# Nanobody variants against Spirochaetota DinB

A helical phenylalanine, standing among small alanine, serine and threonine side chains, is the landmark of this site on the damage-inducible protein DinB from Spirochaetota. Neighbouring helices and a loop near the C-terminus complete the surface facing the binder, a nanobody (VHH). All structures and binding outcomes here are computational predictions, and none has been measured.

Target sequence: MDTQTIKLLAEYNATANGSMNAFFTTLSDEQWKKEFRGFFNSLKSMCNHVYIGDFNWLKRFSGLRKFGFIENPIFERNIKFDETVADSVKDFIAMRNALDSRISRFADEVKTEDLDKDLIYLDSHGNEYRRNFGGLILHMFNHETHHRGMISLYLEELGIANDYSNLAAIL

Starting nanobody: EVQLVESGGGLVQPGRSLTLSCAASGSISRFDLMGWYRQAPGKQRELVAAIIDGGYRYADSVKGRFTISRDNAKNSIYLQMNSLRPEDTALYYCARITAGYTLYIYWGQGTQVTVSS

The two are predicted to dock like this:
């Protein structure tokens, strides 16, 4: 894992989510809230889950050392695992774009010497972990890619052809 | 700045076909959404069709009758409109929705489609 790989992952994250958000502008409220057979059973619930995951990982990462990315009002909130942070698709689009700007800034701030350090952090249940910082950054992007695939399937169930799998397009 | 210019509108009888074109003055990111919207008198602007690399969608009212296509080499999108009905009468706009950190919507000036006997 090196800093160039982290920058590439952040660039793809912003590009894929930006493209997805452009399509989301065409959704009705009914489509946004439509229930499917999944643990996260709607576009709304799944998109909120991914946002909360990314938000909480960024807060944990800010515990490694002083970072500039965290100096933004959006991080003054404490967000619970099961919370709905964006009820409407319009609010989600704005929040996702703002968070992705912070993720990209974080990626630009990460240094080679950070990547071999351990991060001590708490999970949502208060259990403490010590794990490799670079690996946890990869975990955040891998988790988002996992759910982006599920979002793509829900869009297909709504009759919306899409493809959010092509990282190679930005190489 | 990239500008969008629509063409191909006109007056046609019900049941006839029309092709709208939208030419961009420069390169458009493959990640941006391109679309056709329409606004009838006294109504809000509504989506007709949208296309992005790897994806597309149509309004229910035009499915099976209208086809959107994109030619990246010509920086153009098209709307093939078949089996036109009086309710398709509207000012048709080409739109670009950017995929960046701030979502912007850029509009063409519009081309009038009028369907009447």
């Amino acid at each position: 894992m090196d800093t160039q790989t982290i920058k590439l992952l952040a660039e793809y994250n912003a590009t894929a989510n930006g493209s997805m958000n452009a399509f989301f502008t065409t959704l009705s409220d009914e489509q946004w809230k439509k229930e499917f057979r999944g643990f996260f059973n709607s576009l709304k619930s799944m998109c909120n889950h991914v946002y909360i995951g990314d938000f909480n990982w960024l807060k944990r990462f800010s515990g490694l050392r002083k970072f500039g990315f965290i100096e933004n009002p959006i991080f003054e909130r404490n967000i619970k695992f099961d919370e709905t942070v964006a009820d409407s698709v319009k609010d989600f689009i704005a929040m996702r774009n703002a968070l992705d700007s912070r993720i990209s800034r974080f990626a630009d701030e990460v240094k080679t010497e950070d990547l071999d350090k351990d991060l001590i952090y708490l999970d949502s249940h208060g259990n403490e972990y010590r794990r490799n910082f670079g690996g946890l950054i990869l975990h955040m992007f891998n988790h988002e890619t996992h759910h982006r695939g599920m979002i793509s399937l829900y869009l297909e169930e709504l009759g919306i052809a899409n493809d959010y799998s092509n990282l190679a397009a930005i190489l | 700045e990239v500008q969008l210019v629509e063409s191909g509108g006109g007056l046609v009888q019900p049941g006839r076909s029309l092709t709208l074109s939208c030419a961009a003055s420069g390169s458009i990111s493959r990640f941006d959404l391109m679309g056709w919207y329409r606004q009838a008198p006294g109504k809000q602007r509504e989506l007709v069709a949208a296309i992005i690399d790897g994806g597309y969608r149509y309004a229910d009212s035009v499915k099976g009758r209208f086809t959107i296509s994109r030619d990246n080499a010509k920086n153009s999108i098209y709307l093939q409109m078949n089996s036109l009905r009086p309710e398709d009468t509207a000012l048709y706009y080409c739109a670009r929705i950017t995929a960046g950190y701030t979502l912007y919507i850029y509009w063409g000036q519009g081309t009038q489609v009028t369907v009447s006997s």

Numbering is sequential along each chain and follows no antibody scheme. At the start, binder Leu33 in CDR1 and Ile52 and Arg57 in CDR2 gather around that phenylalanine, target Phe23. CDR3 lies along the same helix and reaches across to the one carrying target Asp100, Ser101 and Ser104. Each variant is made from, and compared with, the incumbent, meaning the best design so far. Edits always name binder positions.

## p.Ala99Leu

With p.Ala99Leu in CDR3, predicted affinity is lower, and the starting design remains the incumbent. Binder Ala99 rests against target Gly18, where the absence of a side chain lets a methyl group approach the helix closely. The variant cannot be placed reliably on the target, but a reasonable inference is that leucine is too bulky for so close an approach.

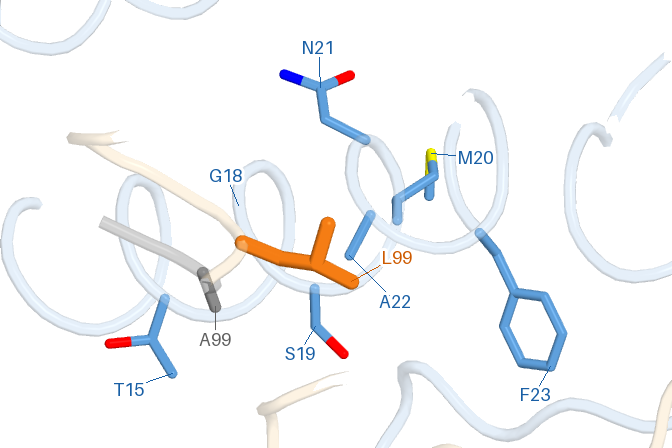
Close-up of p.Ala99Leu laid onto the earlier design's pose, with the old side chain gray, the new one orange and target residues, including Gly18 and Ala22, blue. Each close-up shows one of several predicted models, with close polar atoms joined by dashes; a bond that most other predictions lack is treated as absent in the text.

## p.Tyr56Leu

The modelled interface deteriorates with p.Tyr56Leu in CDR2, so tyrosine stays. Binder Tyr56 lies against target Ala161, and their backbones share a hydrogen bond. Leucine could form the same bond in principle, yet the variant has no dependable pose. The flat aromatic ring may help hold the two backbones together.

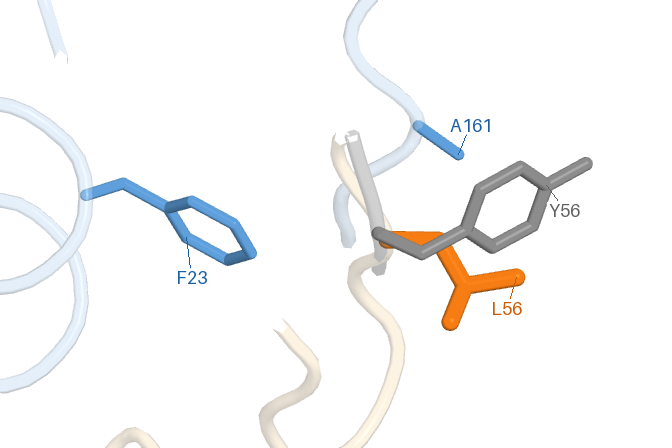
The p.Tyr56Leu edit beside target Phe23 and Ala161.

## p.Tyr101Phe

The CDR3 edit p.Tyr101Phe gives higher predicted affinity and is carried forward. Binder Tyr101 contacts target Ala14, Asp100, Ser101 and Ser104, forming a hydrogen bond with the last. Phenylalanine gives up that bond and keeps all the packing. The ring therefore seems to be the useful part, while the hydroxyl may not repay the cost of shedding its water.

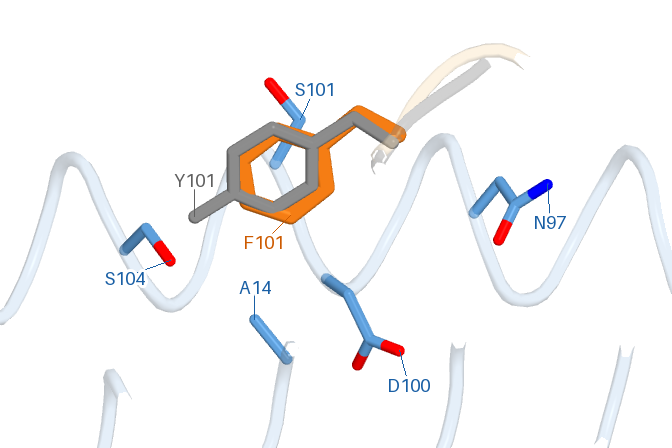
The p.Tyr101Phe edit among target Ala14, Asp100, Ser101 and Ser104.

## p.Gly100Arg

With p.Gly100Arg, the modelled interface improves, and this variant becomes the incumbent. Binder Gly100 in CDR3 only grazes target Asn97, whereas arginine forms a salt bridge with target Glu11 and leans on Ala14. Binder Ala99 also gains contact with target Asn21 and Ala22. Arginine plausibly suits this spot because its long stem covers a small nonpolar residue while its charged tip reaches the acid.

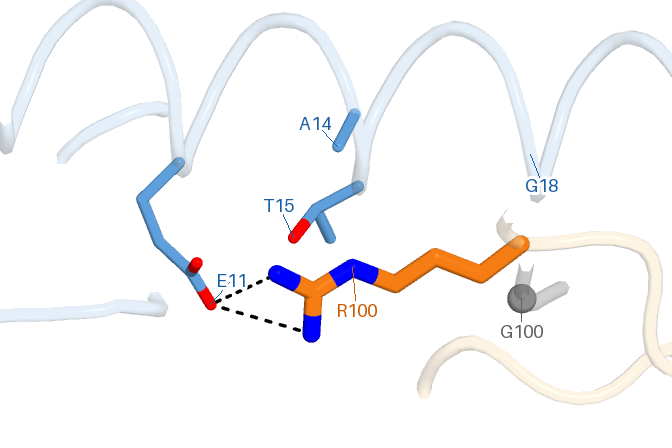
Target Glu11, Ala14 and Thr15 around p.Gly100Arg.

## p.Leu103His

Predicted affinity is far lower with p.Leu103His, which is set aside. In the incumbent, Leu103 of CDR3 sits against target Thr25, whose methyl group offers a small nonpolar surface. No trustworthy placement emerges for the variant. A rigid, polar imidazole is probably a poor substitute for leucine's aliphatic branches here.

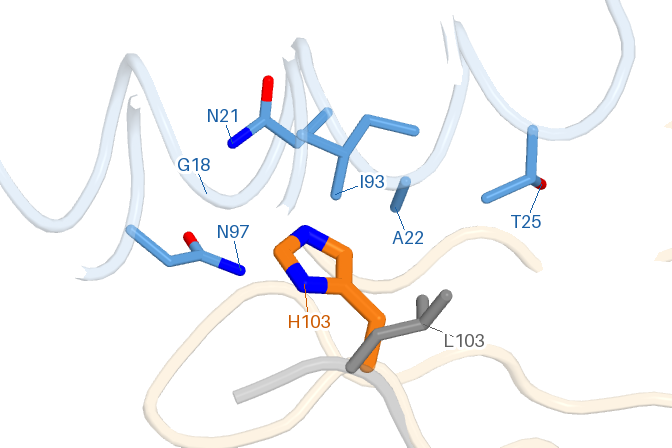
The p.Leu103His edit superimposed on the earlier design's pose, near target Asn21, Ala22 and Thr25.

## p.Gly54Arg

In CDR2, p.Gly54Arg improves the modelled interface and joins p.Gly100Arg + p.Tyr101Phe in the incumbent. Binder Gly54 makes backbone hydrogen bonds to the backbone of target Asn162 and Asp163. Arginine keeps no consistent contact with the target, and binder Arg57 also loses its packing against target Phe23. These contact changes do not explain the gain.

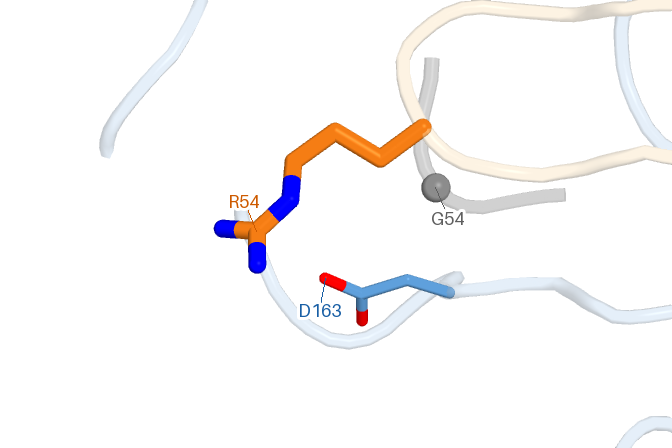
The p.Gly54Arg edit shown with target Asp163.

## p.Arg100Tyr

The p.Arg100Tyr variant has lower predicted affinity than the incumbent and is not kept. Tyrosine still covers target Ala14 and adds contact with Thr15, but the salt bridge to target Glu11 disappears. Extra packing apparently does not make up for the lost charge pair.

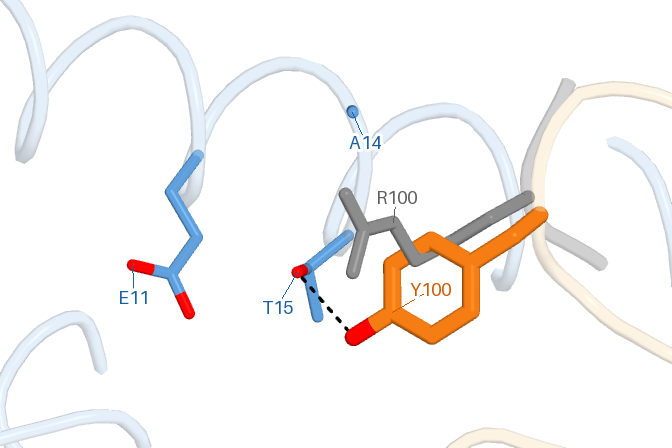
The p.Arg100Tyr edit next to target Glu11, Ala14 and Thr15.

## p.Arg57Pro

With p.Arg57Pro, the modelled interface deteriorates sharply, and arginine is retained. The incumbent's Arg57 hydrogen-bonds to the backbone and side chain of target Thr26 and to Gln31, while lying against Thr26 and Ile160. The proline variant yields no reliable pose. Proline cannot donate those bonds, and its constrained backbone may also distort CDR2.

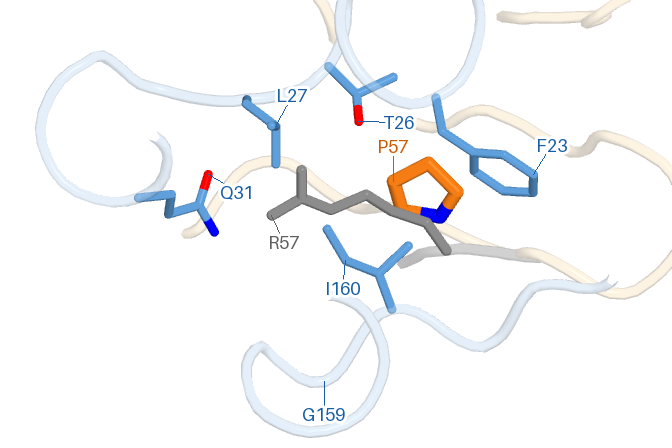
Target Phe23, Thr26, Gln31 and Ile160 around p.Arg57Pro.

## p.Tyr56Thr

Predicted affinity is much lower for p.Tyr56Thr, leaving the incumbent unchanged. Both the backbone hydrogen bond and the packing with target Ala161 are lost, and threonine merely brushes target Phe23 and Ile160. Binder Phe31 gains packing against target Ser19, which does not compensate. Together with the leucine result, this suggests that a backbone bond can depend on the side chain that positions it.

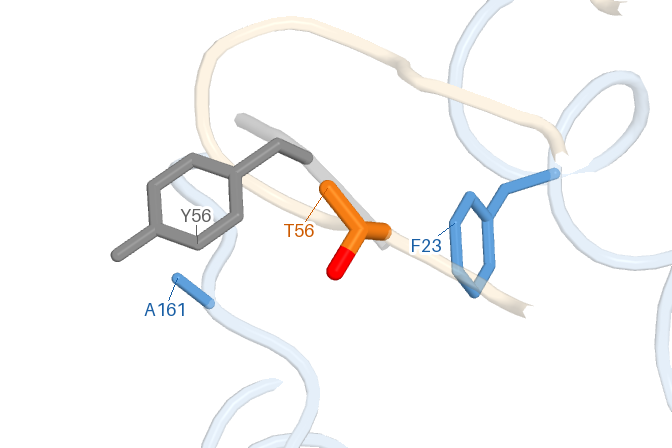
Close-up of p.Tyr56Thr with target Phe23 and Ala161.

## p.Arg57Ala

The edit p.Arg57Ala lowers predicted affinity and is dropped. Alanine still touches target Ile160 but loses the hydrogen bonds to target Thr26 and Gln31, along with the packing on Thr26. Binder Arg54 picks up a salt bridge to target Asp163, which appears to be worth less than the network removed.

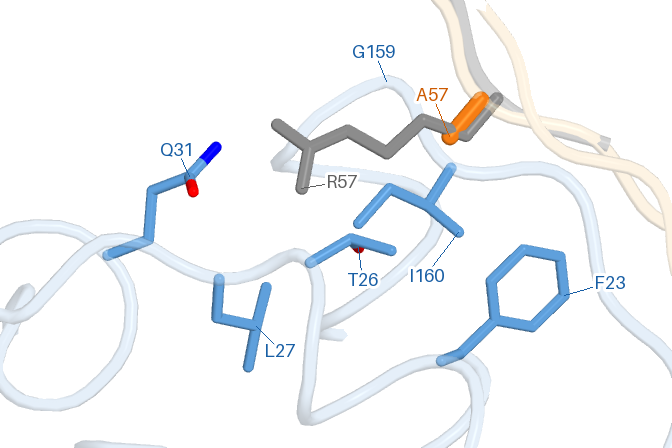
The p.Arg57Ala edit facing target Thr26, Gln31 and Ile160.

## p.Arg100Leu

The modelled interface deteriorates under p.Arg100Leu, so the incumbent stands. Leucine preserves the contact with target Ala14 but has no charge to pair with target Glu11. As with tyrosine, nonpolar contact survives while the salt bridge goes, which points to the charge pair as arginine's main contribution.

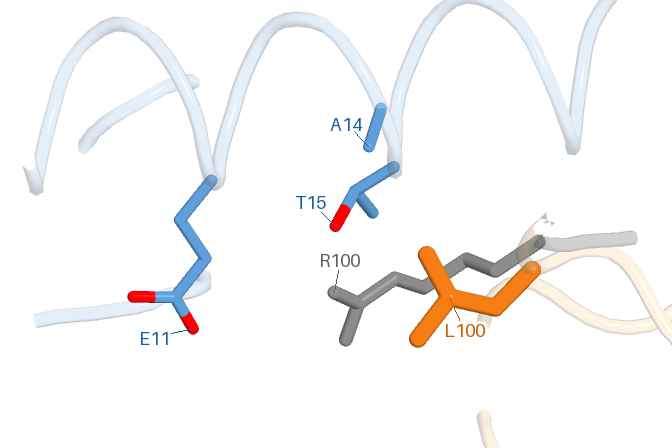
Close-up of p.Arg100Leu with target Glu11, Ala14 and Thr15.

## p.Arg57Thr

For p.Arg57Thr, predicted affinity is lower, and arginine again stays. Threonine settles against target Phe23 in place of arginine's contacts with Thr26, Gln31 and Ile160. Binder Arg54 gains a salt bridge to target Asp163, while binder Phe31 trades its backbone hydrogen bond to target Ser19 for packing and loses target Ala169. Although threonine can form hydrogen bonds, it is probably too short to reach arginine's partners.

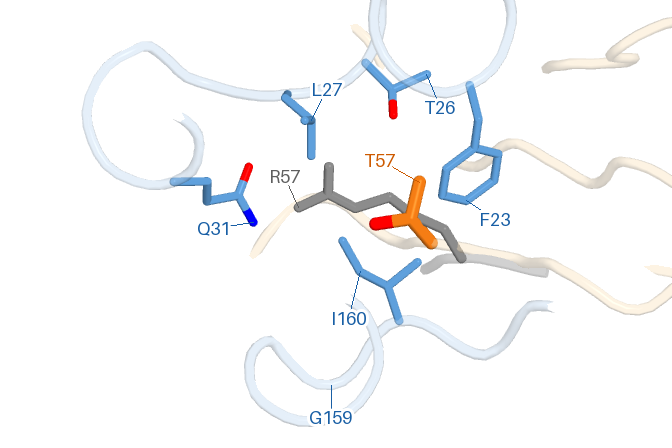
The p.Arg57Thr edit among target Phe23, Thr26, Gln31 and Ile160.

## p.Phe101Arg

With p.Phe101Arg, the modelled interface deteriorates, and the edit is discarded. The ring's packing against target Ala14, Asp100, Ser101 and Ser104 gives way to a backbone hydrogen bond with target Asn97. Binder Arg100 gains a hydrogen bond to target Thr15, but binder Ile97 and Ala99 lose target Ala22 and Gly18, respectively. The phenyl ring thus seems to help seat the rest of CDR3.

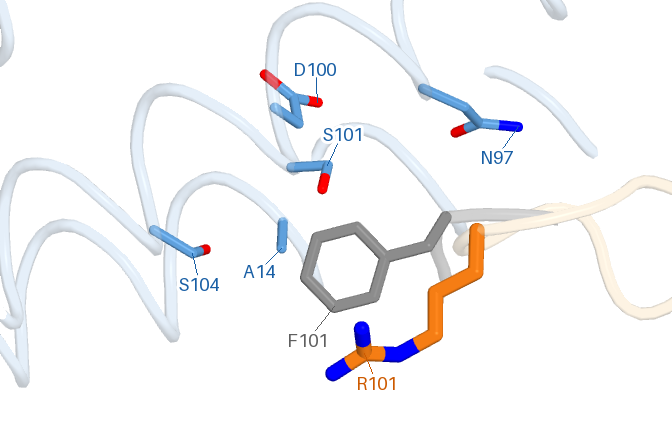
Target Ala14, Asn97, Asp100 and Ser104 around p.Phe101Arg.

## p.Leu103Lys

The p.Leu103Lys variant has far lower predicted affinity and is not carried forward. Lysine leaves leucine's partner, target Thr25, and touches target Ile93 instead. Binder Ile97 takes up contact with target Thr25, while binder Phe31 loses target Ala169. A charged side chain is likely ill suited to the small patch that leucine covers.

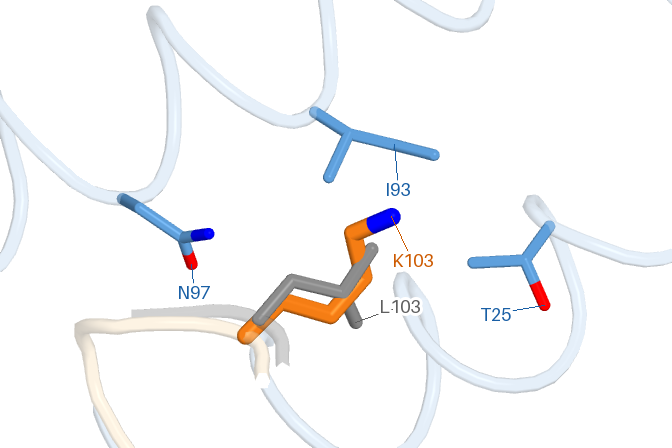
The p.Leu103Lys edit near target Thr25, Ile93 and Asn97.

## p.Phe101His

Predicted affinity falls with p.Phe101His, so phenylalanine remains. Like arginine, histidine exchanges the packing on target Ala14, Asp100, Ser101 and Ser104 for a backbone hydrogen bond to Asn97. Again binder Arg100 bonds to target Thr15, and binder Ile97 and Ala99 lose target Ala22 and Gly18. Aromaticity alone appears insufficient, and the position seems to prefer a larger, nonpolar ring.

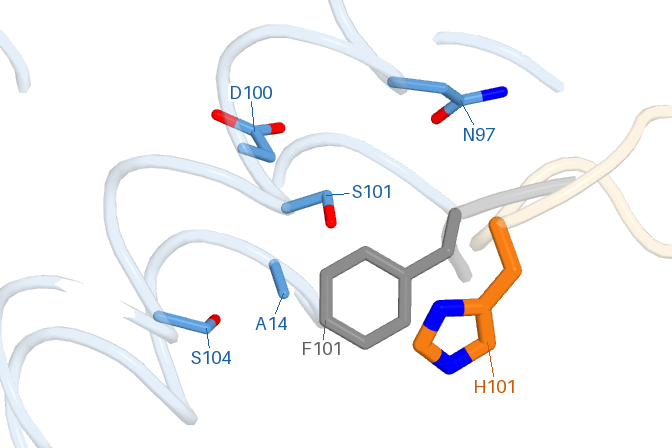
Close-up of p.Phe101His with target Ala14, Asn97, Ser101 and Ser104.

## p.Leu103Trp

The modelled interface deteriorates severely with p.Leu103Trp, and leucine is kept. Binder Leu103 rests on target Thr25, whereas the tryptophan variant cannot be positioned with any certainty. Tryptophan is largely hydrophobic, so its bulk is the likelier problem. Read alongside histidine and lysine, this suggests that both size and nonpolar character matter here.

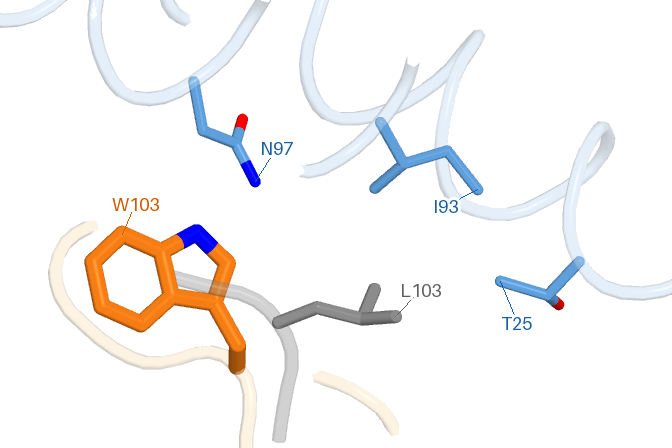
The p.Leu103Trp edit overlaid on the earlier design's pose, with target Thr25, Ile93 and Asn97.

## p.Leu33Gly

In CDR1, p.Leu33Gly makes predicted affinity much lower, and the incumbent is unchanged. Binder Leu33 nestles against target Ala22 and Phe23, and without its side chain no convincing pose is found. Glycine presumably leaves a gap at the nonpolar centre of the interface and may also loosen the binder's backbone.

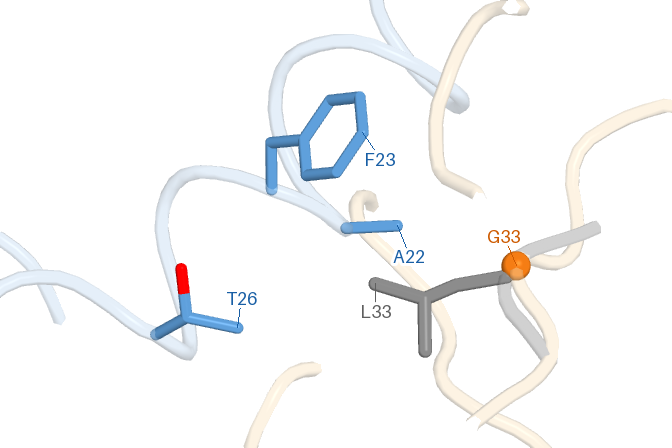
The p.Leu33Gly edit laid onto the earlier design's pose, beside target Ala22, Phe23 and Thr26.

## p.Gly54Arg + p.Gly100Arg + p.Tyr101Phe

The best design overall carries p.Gly54Arg + p.Gly100Arg + p.Tyr101Phe. Its predicted affinity is far higher than that of the starting nanobody, and its interface is modelled with confidence.

Final nanobody: EVQLVESGGGLVQPGRSLTLSCAASGSISRFDLMGWYRQAPGKQRELVAAIIDRGYRYADSVKGRFTISRDNAKNSIYLQMNSLRPEDTALYYCARITARFTLYIYWGQGTQVTVSS

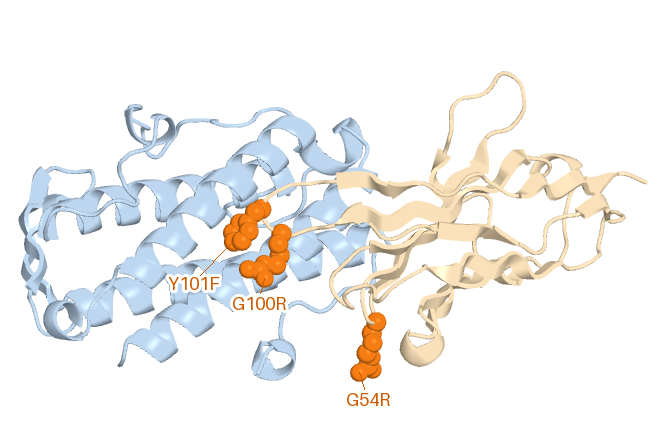
The whole final complex, with the target pale blue, the binder pale orange and the side chains that differ from the start as orange spheres.

## What this target wants from a binder

The predictions favor closely fitted nonpolar side chains along the target's helices. Binder Leu33 covers target Ala22 and Phe23, binder Leu103 meets target Thr25, and the small binder Ala99 faces target Gly18. At binder position 101, a plain phenyl ring lying between target Ala14 and Ser104 does better than tyrosine, histidine or arginine.

Around this core, the models favor long, positively charged side chains at two positions: binder Arg100 pairs with target Glu11, and binder Arg57 hydrogen-bonds to target Thr26 and Gln31. They also prefer tyrosine at binder position 56, backbone to backbone with target Ala161, and arginine over glycine at 54, for reasons the contacts leave open. Binder Phe31, Leu47, Ile52 and Ile97 touch the target too, but their preferences are untested.

The predictions weigh most heavily against glycine at binder position 33, threonine at 56, proline at 57, and polar, charged or oversized replacements at 103. They also discourage enlarging Ala99, shortening Arg57 or removing the charge of Arg100, even where a replacement brings new contacts of its own.